# A minibinder against a Streptomycetaceae DsbA family protein

Target, a DsbA family protein from Streptomycetaceae: MSDSSLPRVEFWCDLLCPDCRTALDDVRALRERFGDALTVELRHFPLEKHKHAYPAAEAAAEAFEQGRGWEFAEAVLARLEDVERGGAPVLVEIAAAVGVDADEVDTALVDGRHMLWVDADVAEGRAIGVTGTPTYVVAGKRLDGGKSQDGLRERIVELLNG

Starting design, a 77-residue helical minibinder: QKKKLSRAERREIMQEYRAAFRERFEELRRAFPEDLRNVRPFKRALQSGTDPSGSPAARLFRELQRENKALHRRIFQ

The predicted pose of the binder on its target:
């Protein structure tokens, strides 16, 4: 049962985005600092310019259903250049490496089971003004985590504290 | 030893069926705007099992999912 009164940070993410890879340090630090007092939610925002970002989002959606979504997302971002070159086969390999059922990921990339949910995230992101990644949404306020990470963690902490 | 579709062939077939699936879902959204205007609560209701069998939107969406899954089984499994 989730506690809807807990503060929530939405991390709008493209899994092929180098800035999102850099932002994982901040995400990790927030999760360590606040523990169970904060929910960090990965929201899918695959950018059209990254050929394999949409399949990566679909694979991540499957990994989240299997309870290893953050492990998968972090591994994809750590190896984003491999995914850029190799596409879906590399996503399936990464799934196996982090303990996700790789056959189910391969199936999910073909049958489109998560397509509508990824599309819904993208549509919602656009509706609230997300135009690039990473973007954080905290207490309804959008914070751009783009090229500068200076003070981003501090701004998020300030918003969470009120 | 069975002949398998290449990755490119699977992608092409997948793209055709995913486009058709999207179109059918958008038709469903237009038919049931109160249920499907916001997809996230609808997804949550389907996943929790709290959706009564009398919901036309939920029944039609589950049918659409079953057809998509059955197609995958025919082609790839």
């Amino acid at each position: 049962m989730s506690d809807s009164s807990l503060p929530r940070v939405e991390f709008w993410c493209d899994l092929l985005c180098p800035d999102c890879r850099t932002a994982l340090d901040d995400v990790r630090a927030l999760r360590e600092r606040f523990g169970d007092a904060l929910t960090v939610e990965l929201r899918h925002f695959p950018l059209e310019k990254h050929k394999h970002a949409y399949p990566a989002a679909e694979a991540a959606a499957e990994a989240f259903e299997q309870g290893r979504g953050w492990e998968f997302a972090e591994a994809v971002l750590a190896r984003l250049e491999d995914v850029e070159r190799g596409g879906a086969p590399v996503l399936v390999e990464i799934a196996a490496a982090v303990g996700v059922d790789a056959d189910e990921v391969d199936t999910a990339l073909v049958d489109g089971r998560h397509m509508l949910w990824v599309d819904a995230d993208v549509a919602e992101g656009r509706a609230i003004g997300v135009t690039g990644t990473p973007t954080y949404v905290v207490a309804g306020k959008r914070l751009d985590g783009g090229k500068s990470q200076d003070g981003l963690r501090e701004r998020i902490v300030e918003l969470l504290n009120g | 030893q069975k002949k398998k579709l290449s990755r490119a062939e699977r992608r092409e077939i997948m793209q055709e069926y995913r486009a058709a699936f999207r179109e059918r879902f958008e038709e469903l959204r237009r038919a049931f705007p109160e249920d499907l205007r916001n997809v996230r609560p609808f997804k949550r209701a389907l996943q929790s099992g709290t959706d009564p069998s009398g919901s036309p939107a939920a029944r039609l969406f589950r049918e659409l999912q079953r057809e998509n899954k059955a197609l995958h089984r025919r082609i790839f499994q």

The site was mostly helical. Target residues V110, M115, L116, W117 and A120 formed a nonpolar patch, bordered by acidic D106, D111, D119 and E124, with E41 and R43 on a neighbouring strand. The starting binder met it with helices 1, 3 and 4.

All structures, and all verdicts on whether an edit strengthened, weakened or preserved binding, were computed rather than measured. Each variant was built on and compared with the template, meaning the best design at that point.

## Helices 1 and 4 over the nonpolar patch

With Q65→M, predicted binding came out about equal to the template's. The glutamine in helix 4 had no lasting contact, whereas methionine lay against target L116 and W117. However, the binder shifted and lost other contacts, including F61's with target L116, which may have cancelled the benefit. The template stayed unchanged.

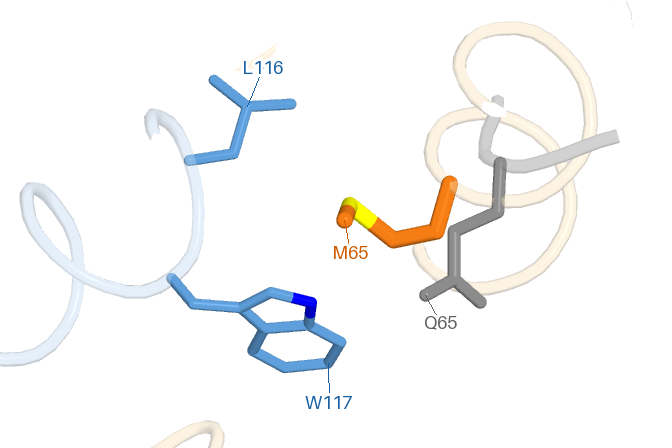
Q65→M near target L116 and W117, with the old binder overlaid on the new pose, the old side chain gray, the new one orange and target residues blue. Throughout, dashed lines are the polar contacts of just the one model drawn; the description keeps to bonds found in a majority of the models.

For predicted binding, N68→L was beneficial, and this variant became the template. In helix 4, asparagine's hydrogen bond to the backbone of target D111 gave way to leucine packing against target G112. Binder F42 and L46 also reached target W117. The added nonpolar contact plausibly outweighed the lost hydrogen bond.

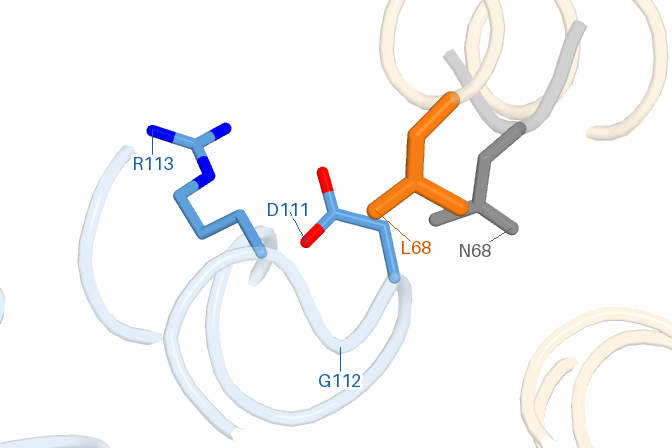
N68→L beside target D111, G112 and R113.

In the R10→K/R22→E variant, the modelled association was far weaker than in the template, and the binder could not be placed reliably. Both positions lay in helix 1. R10 had no stable contact, but R22 had hydrogen-bonded to target Y54, touched M115 and formed a salt bridge with D119. Losing those interactions was the likelier cause, though neither edit was tested alone.

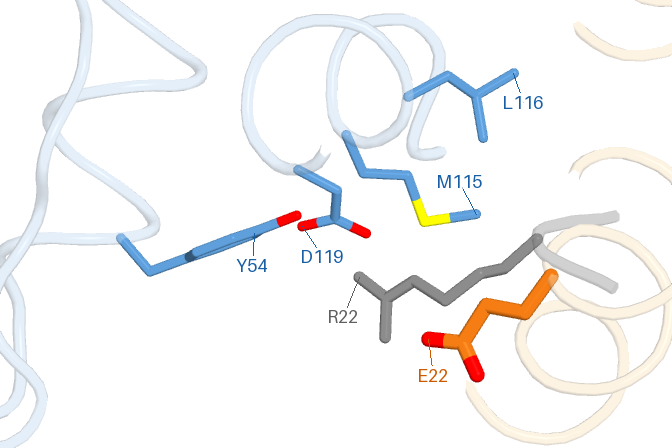
R22→E overlaid on the template's pose, with target Y54, M115, L116 and D119.

Variant R11→G/F21→L showed a predicted loss in affinity and was dropped. In helix 1, R11 had rested on target V110 and F21 had grazed M115 and L116. Neither replacement kept a contact. Glycine also tends to destabilize helices, so either edit could have been responsible.

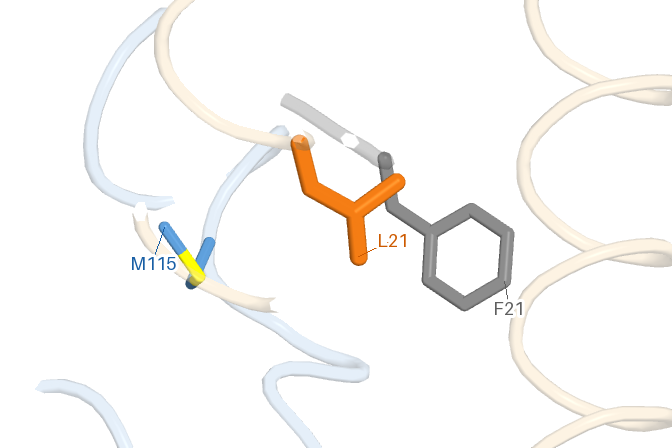
F21→L near target M115.

With F61→R, computed binding came out far weaker than the template's, with no dependable binding mode. This helix 4 phenylalanine had covered target L116 and W117, a surface probably better served by a large hydrophobic group than by a charge.

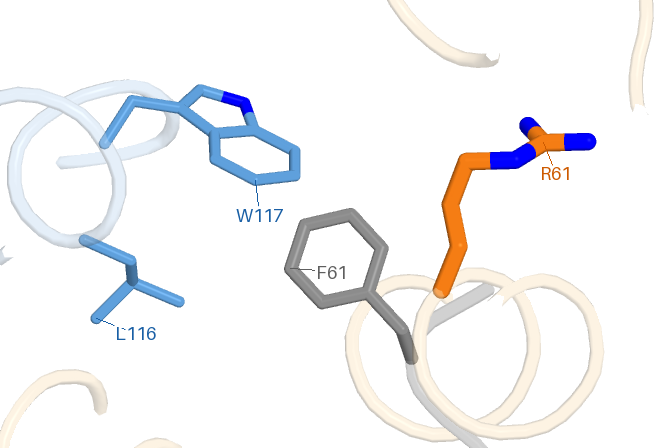
F61→R overlaid on the template's pose, with target L116 and W117.

For predicted binding, R7→K/R22→Y was very harmful, leaving the binder's position uncertain. These helix 1 arginines had formed salt bridges with target D106 and D119, respectively. Lysine kept the charge at position 7 with less reach, while tyrosine removed it at 22. Both unsuccessful R22 replacements gave up the positive charge, but each came with a second edit.

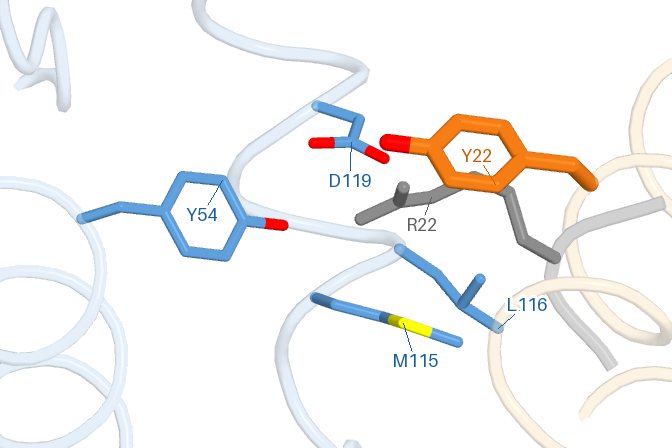
R22→Y overlaid on the template's pose, with target Y54, M115, L116 and D119.

## The target helix from M115 to I128

In the R29→E/F42→I variant, the predicted association was far stronger than in the template, and both edits were carried forward. R29 in helix 1 had made no lasting contact, whereas glutamate lay against target A123 and formed a salt bridge with R126. In helix 3, isoleucine only brushed target W117, where phenylalanine had packed. Binder Y17 and F21 gained nonpolar contacts, while R22 lost its bridge to target D119. The new charge pairing was an appealing explanation, but the edits were not separated.

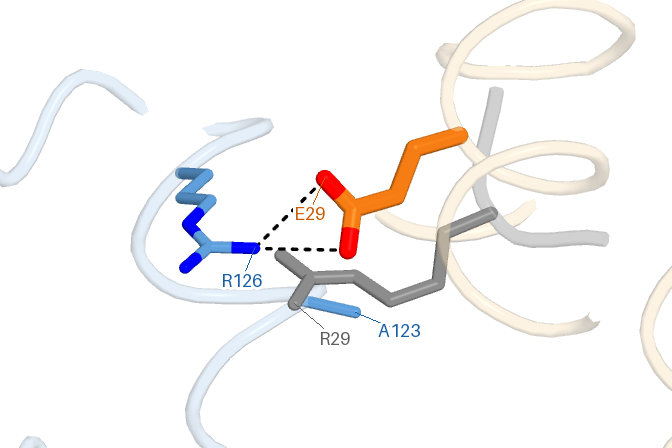
R29→E with target A123 and R126, the old binder overlaid on the new pose.

Variant F21→M gave a predicted gain in affinity and became the template. Methionine touched the same target residues as phenylalanine: M115, L116 and D119. Elsewhere, binder R7 added contacts with target V110 and the D106 backbone, and R18 traded a salt bridge with target E58 for a hydrogen bond to Y54. A long, flexible side chain may have let helix 1 settle better. Hydrophobicity alone seemed insufficient, since leucine had made no contact here in an earlier double variant.

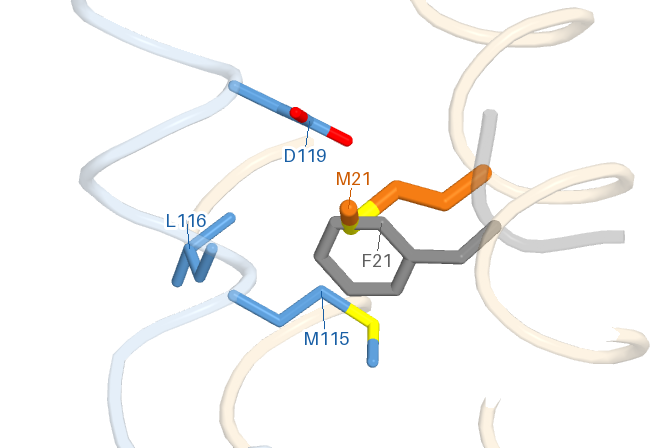
F21→M against target M115, L116 and D119.

With F25→K/R37→T, modelled binding came out far weaker than the template's. F25 in helix 1 had spanned target D119, A120 and A123. Lysine formed a salt bridge with D119 and touched L116, but left both alanines. In helix 2, R37 had packed against target A127 and I128 and hydrogen-bonded to the A127 backbone, while threonine merely skimmed E124. The binder shifted, and the new bridge apparently could not repay the combined losses.

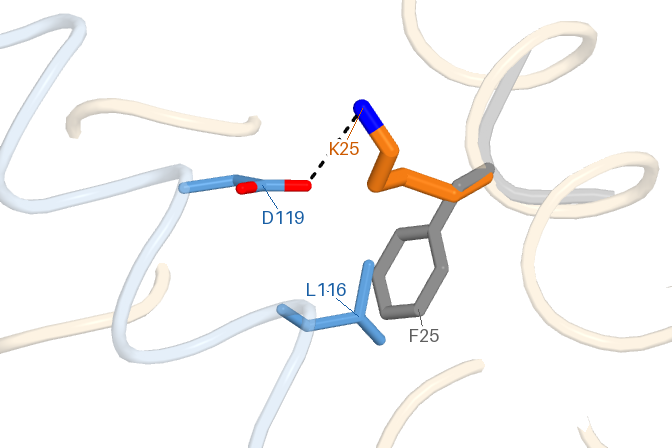
F25→K with target L116 and D119, the old binder overlaid on the new pose.

For predicted binding, V39→P was severely harmful, and no trustworthy pose emerged. The helix 3 valine had touched target E124 and hydrogen-bonded to it through its own backbone. Proline has no amide hydrogen to donate and restricts the backbone, either of which could explain the loss.

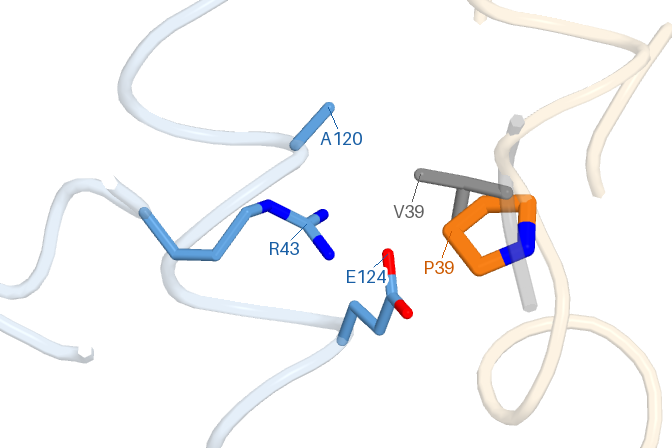
V39→P near target R43, A120 and E124.

In the E26→Q variant, the computed association was about as strong as in the template, which was retained. Neither side chain at this helix 1 position engaged the target, so its charge seemed to matter little.

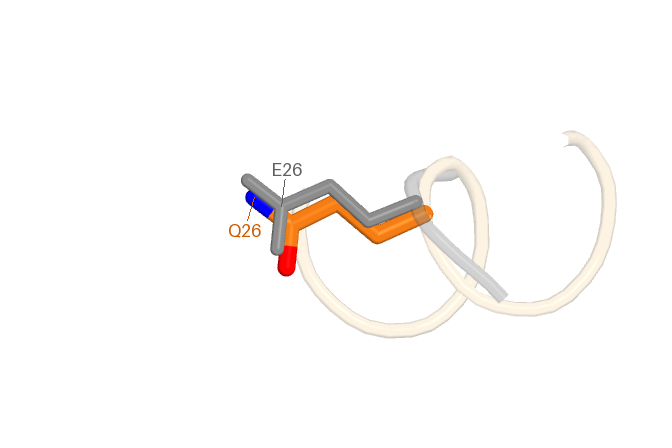
E26→Q, with no target residue close enough to be drawn.

Variant L36→F/F76→A showed a predicted loss in affinity and was set aside. Phenylalanine in helix 2 touched target A123 just as leucine had. At the end of helix 4, alanine gave up F76's packing against target V110 and D111. The binder also shifted, taking R18 off target Y54. The missing ring at 76 was a plausible cause, though not an isolated one.

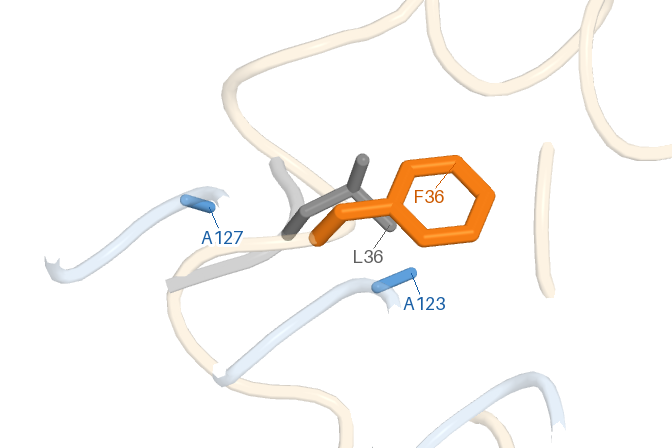
L36→F near target A123 and A127.

## W117 and the polar rim

With L46→M, predicted binding came out about level with the template's, and the edit was not kept. Both side chains reached from helix 3 to target W117, suggesting that either medium-sized hydrophobic residue could serve.

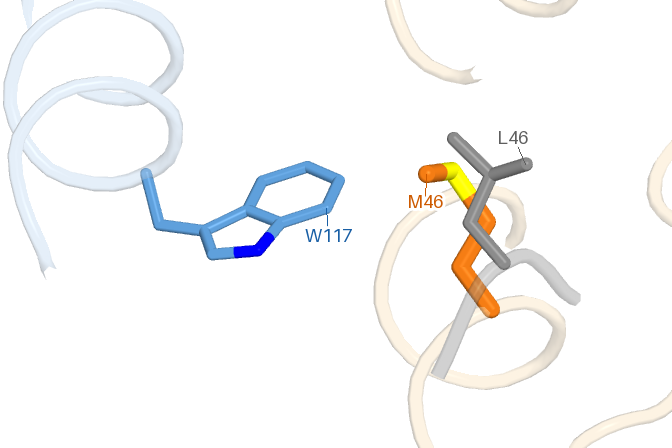
L46→M against target W117.

For modelled binding, H72→N was inconsequential, so histidine stayed. In helix 4 it had packed against and hydrogen-bonded to target D111. Asparagine did both too, using the D111 backbone, which probably explained the tolerance.

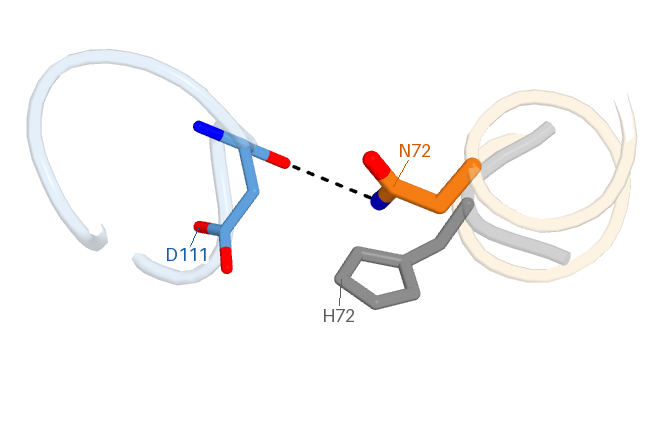
H72→N beside target D111.

In the I42→V variant, the predicted association was far weaker than in the template. Local contacts did not explain this, since valine packed against target W117, which isoleucine had only grazed. Farther away, binder R7 lost its hydrogen bond to the target D106 backbone and R18 left Y54. The smaller side chain may have altered how the binder's helices sat together.

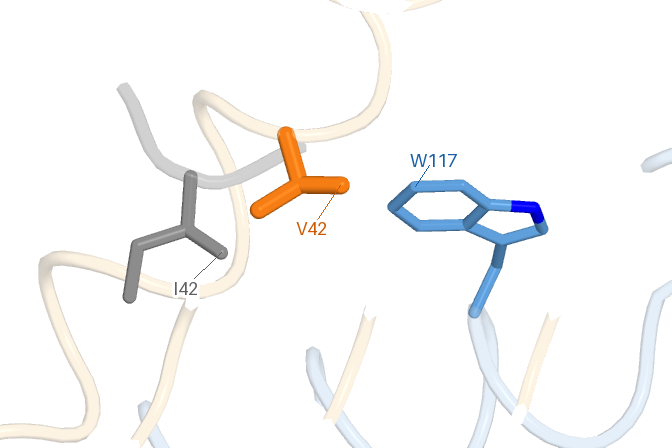
I42→V near target W117.

Variant R40→Y suffered a large predicted loss in affinity. This helix 3 arginine had formed salt bridges with target E10 and E41, despite lying near target R8 and R43. Tyrosine packed against R8, E41 and R43, hydrogen-bonded to E41 and added a backbone hydrogen bond to E124. The two salt bridges were apparently worth more, even with like charges nearby.

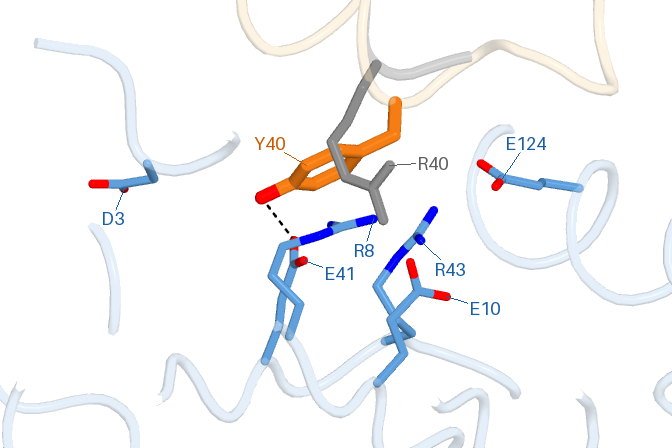
R40→Y among target R8, E10, E41, R43 and E124.

With R7→M/R18→Q, computed binding came out far weaker than the template's, and the binder's placement was unreliable. R7 had held target D106 and V110, while R18 had engaged Y54, M115 and D119. Together the edits removed two positive charges that paired helix 1 with target aspartates, a likely cause that could not be divided between them.

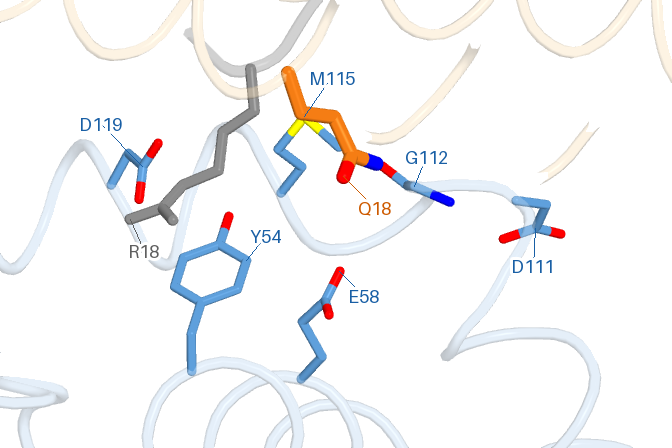
R18→Q overlaid on the template's pose, with target Y54, E58, M115 and D119.

For predicted binding, F61→S was very harmful, again leaving no credible pose. The ring had by then covered target L116, W117 and A120. With small, polar serine faring as badly as long, charged arginine, the common cause was probably the loss of aromatic packing.

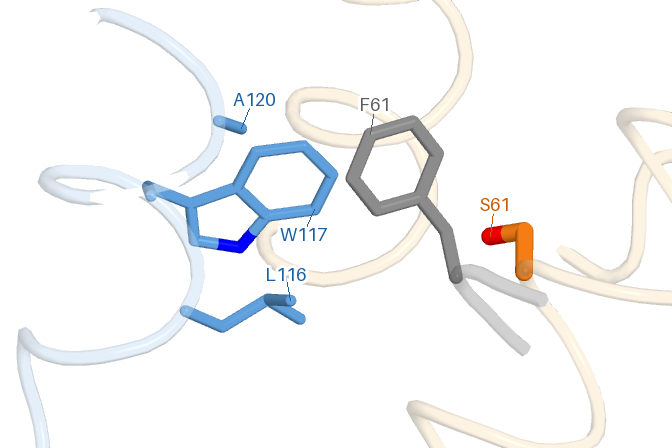
F61→S overlaid on the template's pose, with target L116, W117 and A120.

## The resulting design

The best design carried F21→M/R29→E/F42→I/N68→L. It was predicted to bind far better than the starting design, with a confidently modelled interface in which L68 had come to rest against target L116.

Final sequence: QKKKLSRAERREIMQEYRAAMRERFEELERAFPEDLRNVRPIKRALQSGTDPSGSPAARLFRELQRELKALHRRIFQ

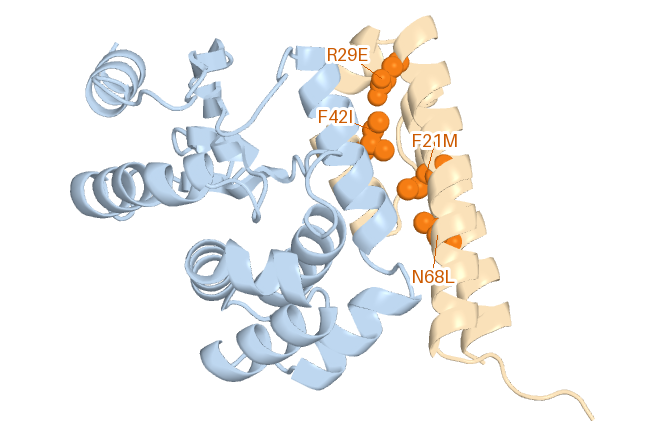
The whole final complex, with the target pale blue, the binder pale orange and side chains that differ from the start as orange spheres.

## What the target wants

The predictions favored hydrophobic cover over target M115, L116 and W117: phenylalanine at binder position 61, methionine at 21, leucine at 68, and leucine or methionine at 46. Isoleucine was strongly preferred to valine at 42. Binder F25 and F76 extended the cover toward target A123 and V110, although each was changed only in a pair.

Around that patch, the predictions favored complementary charges. The clearest case was binder R40 against target E10 and E41. Paired edits also supported binder R7 at target D106, R18 at D119 and E29 at R126, along with keeping R22 and R37. Position 72 accepted either histidine or asparagine as a hydrogen-bonding partner for target D111.

The changes to avoid, by these predictions, were polar or charged residues at 61, proline at 39, and removal of the arginines facing the acidic rim. Extra contacts at an edited position did not by themselves mean stronger predicted binding when others were lost across the interface.